# Editing a minibinder against an ABM domain protein

A lone phenylalanine sits among the isoleucines and charged side chains of a site formed mainly by helix and strand. The site belongs to our target, an ABM domain-containing protein from Fusobacteriaceae.

Target sequence: MILIIAKALVKDESLELFKREALELVKNSRGEDGCIEYSVYEDQEKSSVMTFVEKWEDRAAIEKHEGTEFFKEKIGRLISYSENIEITLNSEVL

The starting minibinder, 81 residues long: MSLEEKFLEEFEEFLSRVTKDKKIQKLMKKEFRKFFKKAKKVFDKLRGGGDERKMKEFMAAAFDVFSEITEEKIEELEKEQ

In silico complex, binder last:
């Protein structure tokens, strides 16, 4: 099980566009094999900070997701709308 | 030639077809360099297969999206003059 945290500082003028693309990405990703959780959150104090929280069964599921034309198109838009995106991949501590 | 230099040359050709305004071209090339670095960092962190071919495919898809967004922005900027 792998946890992905992606935190984006969104350009103010692109916030509505970012949210639209992000929600579409969430909706489609939740239907993919090996996707356990996929959600996006807005920071309660700074609305331009958006956080993706994802859980995947394994690395193979992540690689399949990231290899789709759908994902590549969406991530390109999210990058264009953001000042910065920080990503961490995390293993469960047992 | 580096991957960034190859995409920049392609982007410059794209810009010459979209606008004759040299100030807009200079602005958008600066934005392209920022975008390219961000996209490469995202790819490196995600490690979508980890090889050069997969990186080129990811960056090509990102390039297409950025070009589309750039064209729309240029249209907006030129309407305001």
């Amino acid at each position: 099980m792998i946890l992905i945290i992606a935190k984006a500082l969104v350009k103010d003028e692109s916030l509505e566009l970012f949210k639209r693309e992000a929600l579409e990405l969430v909706k489609n990703s939740r239907g993919e094999d090996g996707c356990i959780e996929y959600s996006v959150y807005e920071d309660q104090e700074k609305s331009s900070v958006m956080t993706f929280v994802e859980k995947w069964e394994d690395r193979a599921a992540i690689e399949k997701h990231e290899g789709t034309e759908f994902f590549k198109e969406k991530i390109g838009r999210l990058i264009s709308y953001s000042e910065n995106i920080e990503i961490t991949l995390n293993s469960e501590v047992l | 030639m580096s991957l960034e230099e190859k995409f920049l040359e392609e982007f410059e050709e794209f810009l010459s077809r979209v606008t004759k305004d040299k100030k807009i071209q200079k602005l958008m090339k600066k934005e392209f360099r920022k975008f390219f670095k961000k996209a490469k960092k995202v790819f490196d962190k995600l490690r979508g297969g980890g090889d050069e071919r997969k990186m080129k495919e990811f960056m090509a898809a990102a390039f297409d999206v950025f070009s589309e967004i750039t064209e729309e922005k240029i249209e907006e900027l030129e309407k305001e003059q």

Every structure and effect on binding here comes from a model's predictions, not from measurement.

The binder meets the target with its second helix, which includes positions 31 to 47, and its third, which includes 57 to 72. Edits always name binder residues, and each design is made from the best design so far.

## Glu31→Asp/Phe35→Gly

Would this design bind more weakly than the start, or more strongly? More weakly, the model predicts. The binder's Phe35 rests against the target's Ile79 and Ser80, whereas glycine only grazes Ile79. Position 31 has little contact to lose. Removing the ring plausibly uncovers nonpolar surface, and glycine may also loosen the helix. The start remains the best design so far.

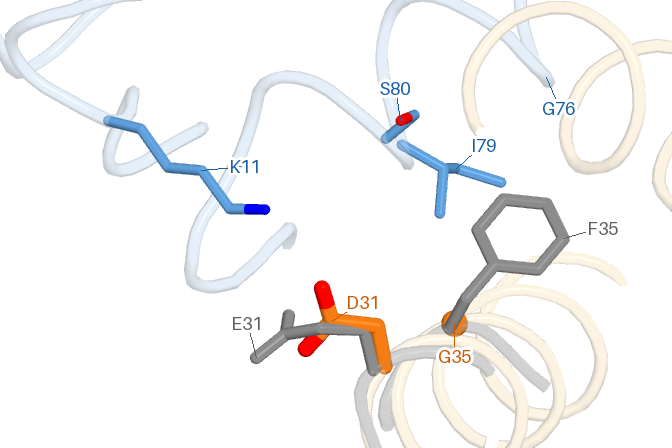
Phe35→Gly and Glu31→Asp near the target's Lys11, Ile79 and Ser80, with old side chains gray, new ones orange and target residues blue. Only one of the repeated predictions is pictured each time, with dashes for its possible hydrogen bonds; some don't hold up in repeat predictions, and the text doesn't count them.

## Arg47→Tyr/Val65→Glu/Glu68→Asp

Should we expect these edits to boost binding? Yes, a boost is predicted. The binder's Tyr47 lies against the target's Glu66 and hydrogen-bonds to its backbone, replacing a backbone bond to the target's Arg59. On the third helix, Glu65 takes over the salt bridge to the target's Arg77 as the shortened Asp68 lets go. Either new arrangement may help, despite the like charge of the target's Glu73 nearby. All three edits carry forward.

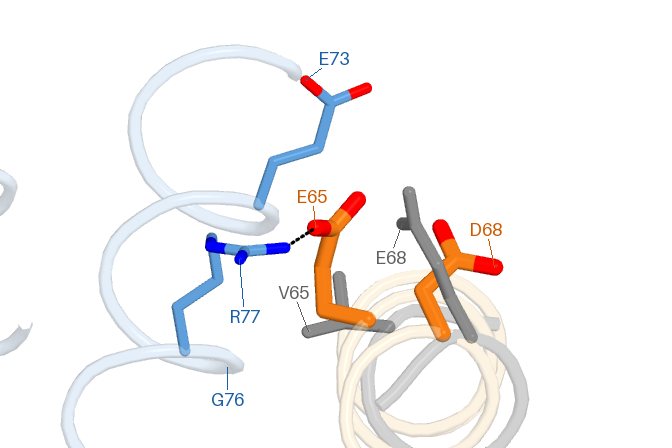
Val65→Glu and Glu68→Asp beside the target's Glu73, Gly76 and Arg77.

## Lys45→Tyr/Leu46→His/Phe58→Leu

Does this trio help, hurt or do neither? It hurts predicted binding badly and is dropped. The binder's Tyr45 spreads along the target strand from Ile87 to Leu89, and its Leu58 shifts from the target's Ile75 to Lys72. Histidine at 46 hydrogen-bonds to the target's Glu66 but gives up leucine's contact with Phe71 and Ile87, possibly a poor trade in so nonpolar a spot.

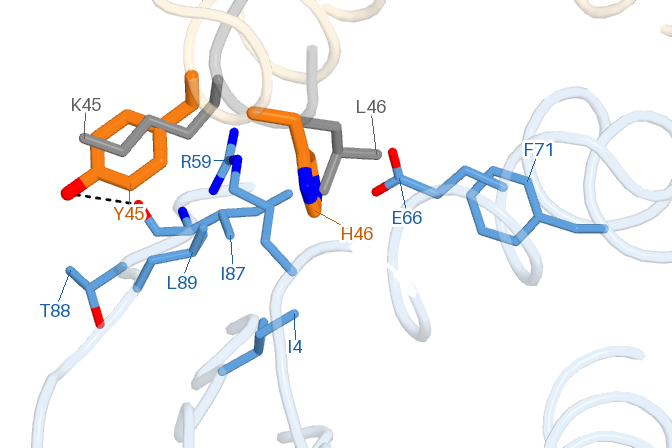
Leu46→His and Lys45→Tyr with the target's Glu66, Phe71, Ile87 and Leu89.

## Lys41→Tyr/Leu46→Val/Ile69→Gln

What do these edits do to binding? They are predicted to impair it severely, so none stays. The binder's Tyr41 gains a hold on the target's Glu86 and Ile87, but valine at 46 seems too short to reach the target's Phe71 and Ile87. Glutamine at 69 swaps packing against the target's Arg77 and Tyr81 for a hydrogen bond to Ser80. Either loss could matter.

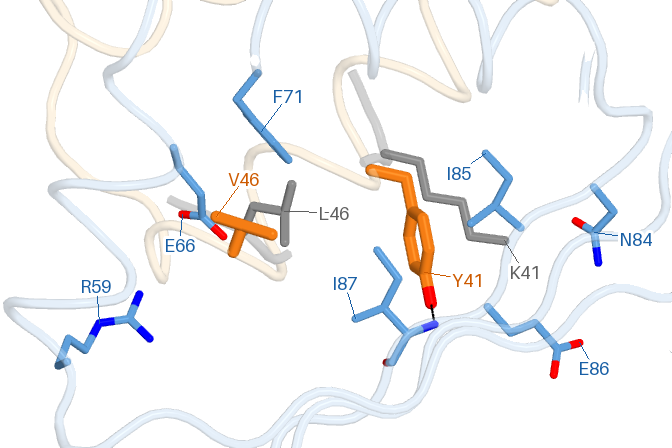
Leu46→Val and Lys41→Tyr with the target's Phe71, Asn84, Glu86 and Ile87.

## Glu65→Tyr/Ile69→Trp

Would two aromatic rings make binding weaker or stronger? Much weaker, by prediction, and both are discarded. The binder's Tyr65 covers the target's Gly76, Arg77 and Ser80 but cannot form glutamate's salt bridge. Tryptophan at 69 finds no lasting partner, where isoleucine meets the target's Arg77 and Tyr81. A bigger side chain does not guarantee more contact.

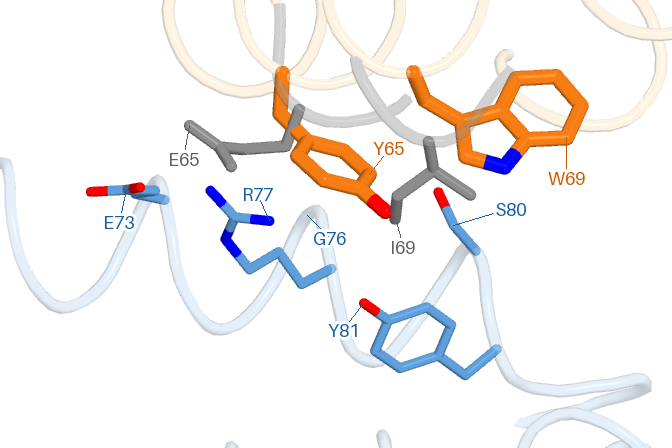
Glu65→Tyr and Ile69→Trp facing the target's Gly76, Arg77, Ser80 and Tyr81.

## Leu46→Thr/Glu57→Tyr

Is a boost likely from this pair? No, expect a steep decline, which rules the design out. The model cannot place it reliably on the target, so there are no new contacts to explain the result. Beforehand, the binder's Glu57 only brushes the target's Lys72, while its Leu46 is well embedded, making threonine the likelier suspect.

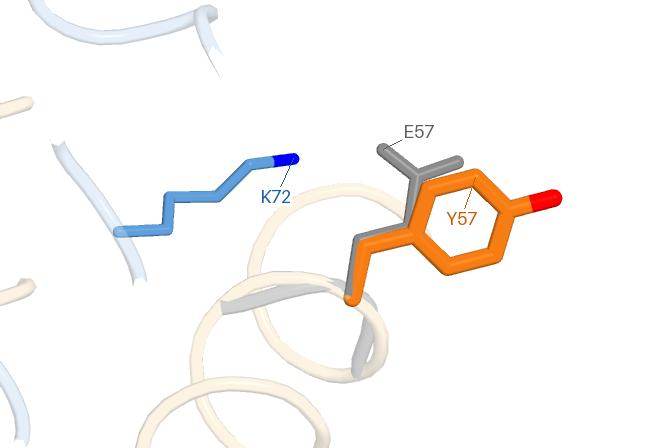
Glu57→Tyr near the target's Lys72, with the variant laid onto the earlier design's pose.

## Ala39→Met/Glu65→Asp

How would you rate this pair: helpful, harmful or neutral? Very harmful in the prediction, so it is set aside. The binder's Met39 touches the target's Ile79 just as alanine does, and its Asp65 keeps the salt bridge to the target's Arg77. The binder's Ile69 slips off that arginine, but such modest changes do not explain so large a drop.

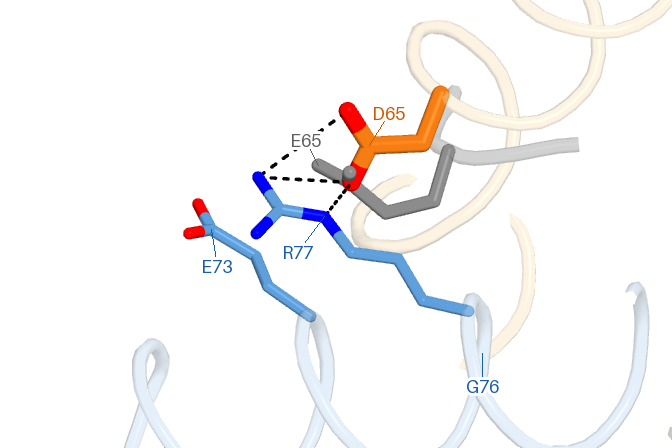
Glu65→Asp beside the target's Glu73, Gly76 and Arg77.

## Lys38→Phe/Lys41→Arg/Glu65→Tyr

How does binding respond to these edits? Modelled binding falls sharply, and the best design so far stands. The binder's Phe38 lies across the target's Ile79 and Ser82 through Ile85, and its Arg41 preserves a hydrogen bond to the target's Asn84. Tyrosine at 65 bonds to the target's Glu73 but again forfeits the Arg77 salt bridge. That may contribute, as may the binder's Val42 parting from the target's Ile87.

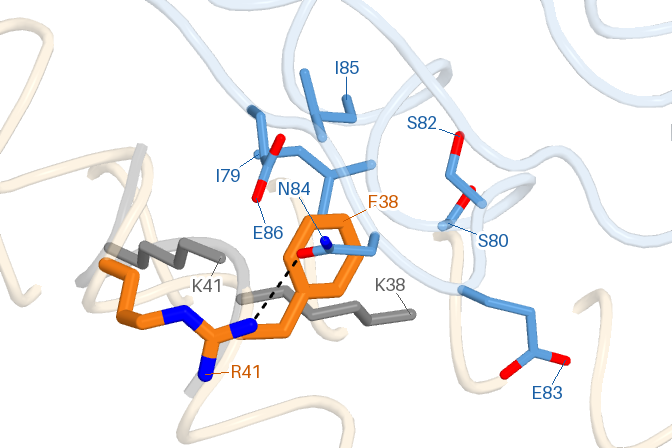
Lys38→Phe and Lys41→Arg along the target's Ile79 and Ser82 through Glu86.

## Leu46→Lys/Ala62→Ser

Would this design hold the target more loosely or more tightly? Far more loosely, the model suggests, and it goes no further. Position 62 hardly meets the target in either form. The binder's Lys46 still reaches the target's Phe71 and Ile87 and adds a salt bridge to Glu66, though the backbone bond to Arg59 disappears. Placing a charge against nonpolar groups may cost more than the bridge repays.

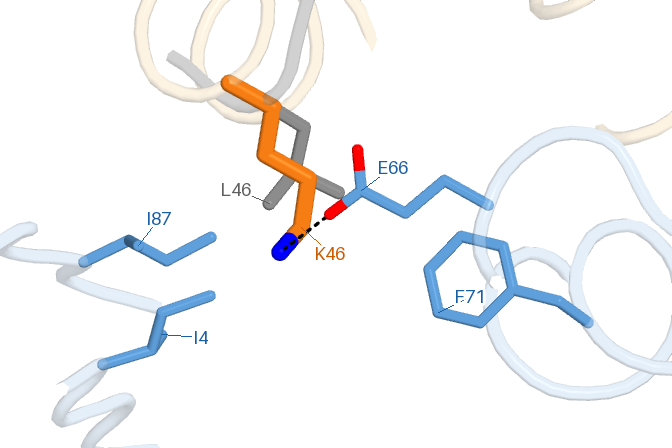
Leu46→Lys among the target's Ile4, Glu66, Phe71 and Ile87.

## Phe35→Leu/Val42→Leu/Phe58→Ile

Should we expect these nonpolar swaps to improve binding? No, expect a large decline; none is kept. All three stay in contact, and the binder's Leu42 adds the target's Ile75 and Ile85 to valine's Ile79 and Ile87. Meanwhile, the binder's Lys38 loses its hold on the target's Ile79, and its Glu31 loses a salt bridge to the target's Lys11. The new shapes may seat the helix differently.

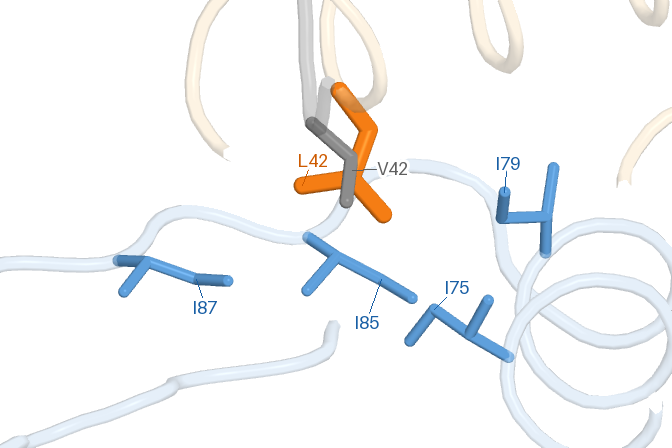
Val42→Leu among the target's Ile75, Ile79, Ile85 and Ile87.

## Lys45→Asp/Tyr47→His/Glu72→Arg

Do these edits help, hurt or make no difference? They are about neutral for predicted binding and are not adopted. The binder's Asp45 stays against the target's Ile87 and adds a hydrogen bond to its backbone. Histidine at 47, like tyrosine, bonds to the target's Glu66, and binder position 72 has no steady partner before or after. These positions appear to tolerate some variety.

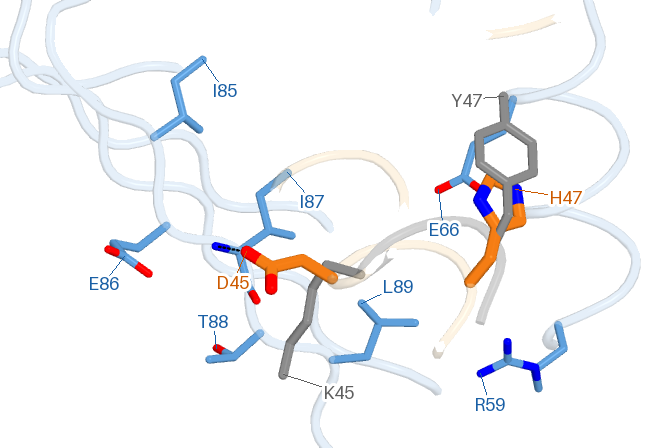
Lys45→Asp and Tyr47→His with the target's Arg59, Glu66 and Ile87.

## Val42→Tyr/Leu46→Asn

What does this pair do to binding? It greatly impairs computed binding and is left behind. The binder's Tyr42 extends to the target's Phe71 and Ile75, but its small, polar Asn46 merely skims the surface that leucine fills. Reaching the target's phenylalanine from another position apparently does not compensate, or the tyrosine is itself a burden.

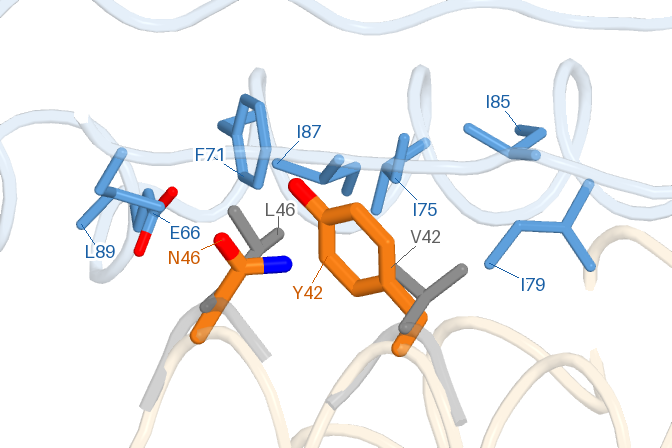
Val42→Tyr and Leu46→Asn near the target's Glu66, Phe71, Ile75, Ile79 and Ile87.

## Lys41→Glu/Glu65→Leu

Would this design bind more weakly or more strongly than the best design so far? Much more weakly, according to the model, so it is rejected. The binder's Glu41 loses lysine's hydrogen bond to the target's Asn84. Leucine at 65 touches the target's Gly76 and Arg77 without a salt bridge, and the binder's Ile69 leaves the target's Arg77 and Tyr81. Both helices seem to lose support.

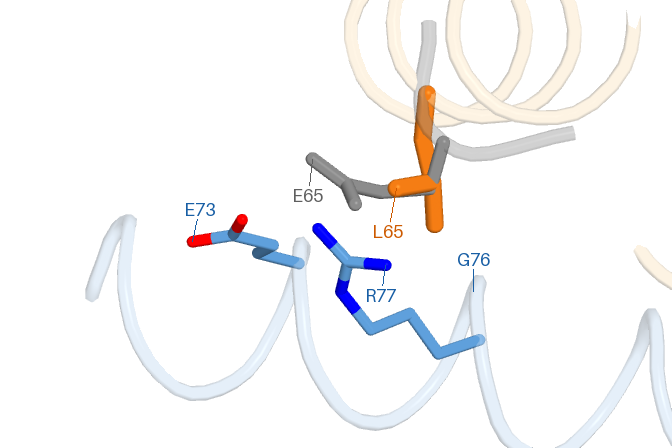
Glu65→Leu beside the target's Glu73, Gly76 and Arg77.

## Lys38→Ile/Ala62→Val

Can we expect a boost from these two edits? Yes, the model predicts one, and both carry forward. Isoleucine at 38 gives up lysine's hydrogen bonds to the target backbone, but fits against the target's Ile79 and Glu83 through Ile85 and removes a positive charge near Lys11. Valine at 62 settles onto the target's Gly76, where the absent side chain leaves room. The binder's Lys34 also gains a salt bridge to the target's Glu83. Closer packing and less repulsion may both contribute.

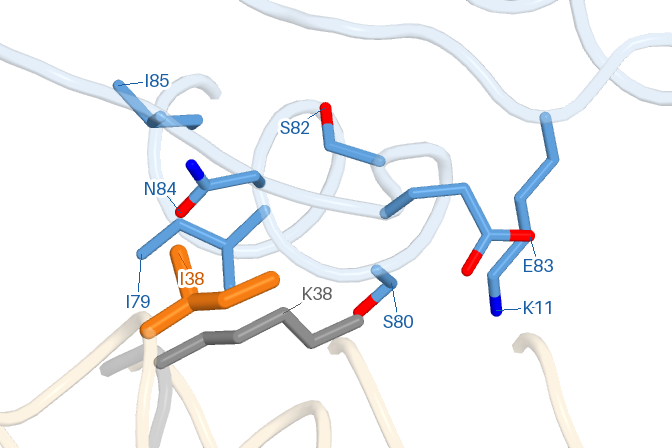
Lys38→Ile with the target's Lys11, Ile79 and Glu83 through Ile85.

## Phe35→Leu/Ile38→Phe/Ile69→Leu

Are these swaps helpful, harmful or neutral? They do great harm to predicted binding and are discarded. The binder's Leu35 and Phe38 keep their predecessors' contacts, and its Leu69 trades the target's Arg77 for Ser80. Nearby, the binder's Glu31, Lys34 and Lys41 lose polar links to the target's Lys11, Glu83 and Asn84, respectively. Phenylalanine at 38 may be too bulky, though it is never tested alone.

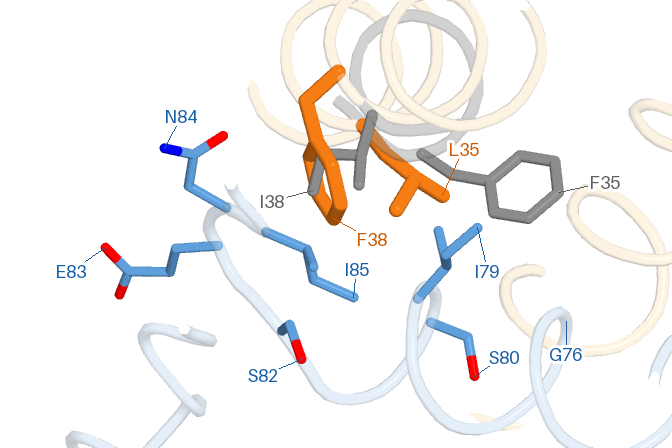
Ile38→Phe and Phe35→Leu near the target's Ile79, Ser80 and Ser82 through Ile85.

## Lys34→Thr/Asp64→Glu/Ile69→Val

What happens to binding with these edits? It is predicted to stay about the same, so they are not retained. The binder's Thr34 touches the target's Glu83 without lysine's salt bridge, and position 64 remains out of contact. Valine at 69 keeps the target's Arg77 and Tyr81 and adds Ser80. New salt bridges from the binder's Glu72 and Lys73 to the target's Arg77 and Glu13 may offset the loss.

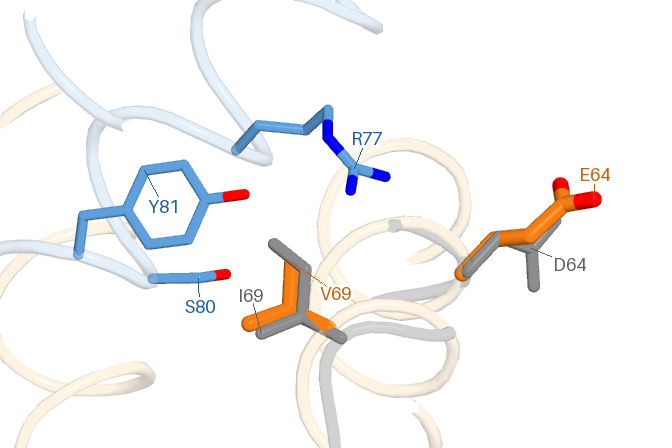
Ile69→Val and Asp64→Glu with the target's Arg77, Ser80 and Tyr81.

## What this target wants from a binder

The best design overall carries Lys38→Ile/Arg47→Tyr/Ala62→Val/Val65→Glu/Glu68→Asp. It is predicted to bind better than the start, with a confidently modelled interface.

Final sequence: MSLEEKFLEEFEEFLSRVTKDKKIQKLMKKEFRKFFKIAKKVFDKLYGGGDERKMKEFMAAVFDEFSDITEEKIEELEKEQ

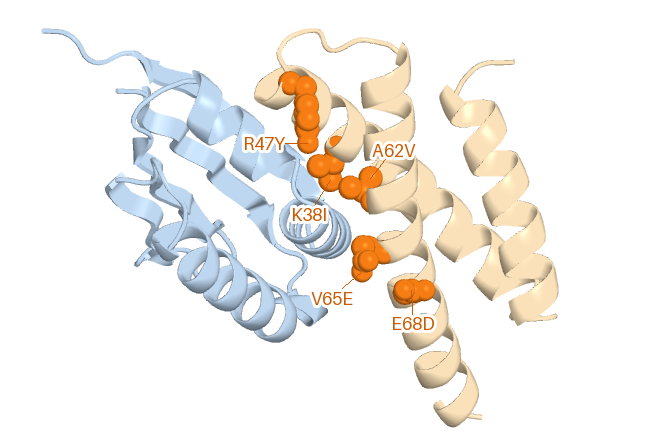
The final complex, with the target pale blue, the binder pale orange and side chains that differ from the start as orange spheres.

The predictions favor a nonpolar stripe on the binder's second helix: Phe35, Ile38 and Val42 over the target's cluster of Ile75, Ile79, Ile85 and Ile87, and the binder's Leu46 against the target's Phe71. Every design that replaces this leucine fares far worse. Along the rim, they favor polar partners for the target's Lys11, Glu66 and Asn84, supplied by the binder's Glu31, Tyr47 and Lys41.

On the third helix, they favor Phe58 against the target's Ile75, a compact Val62 over the target's Gly76, and Glu65 paired with the target's Arg77. Isoleucine or valine at 69 suits the target's Tyr81.

Because the edits come in groups, these preferences are inferences. They argue against smaller, polar or charged residues at binder position 46, against replacing glutamate at 65, and against adding aromatic bulk merely to gain contact.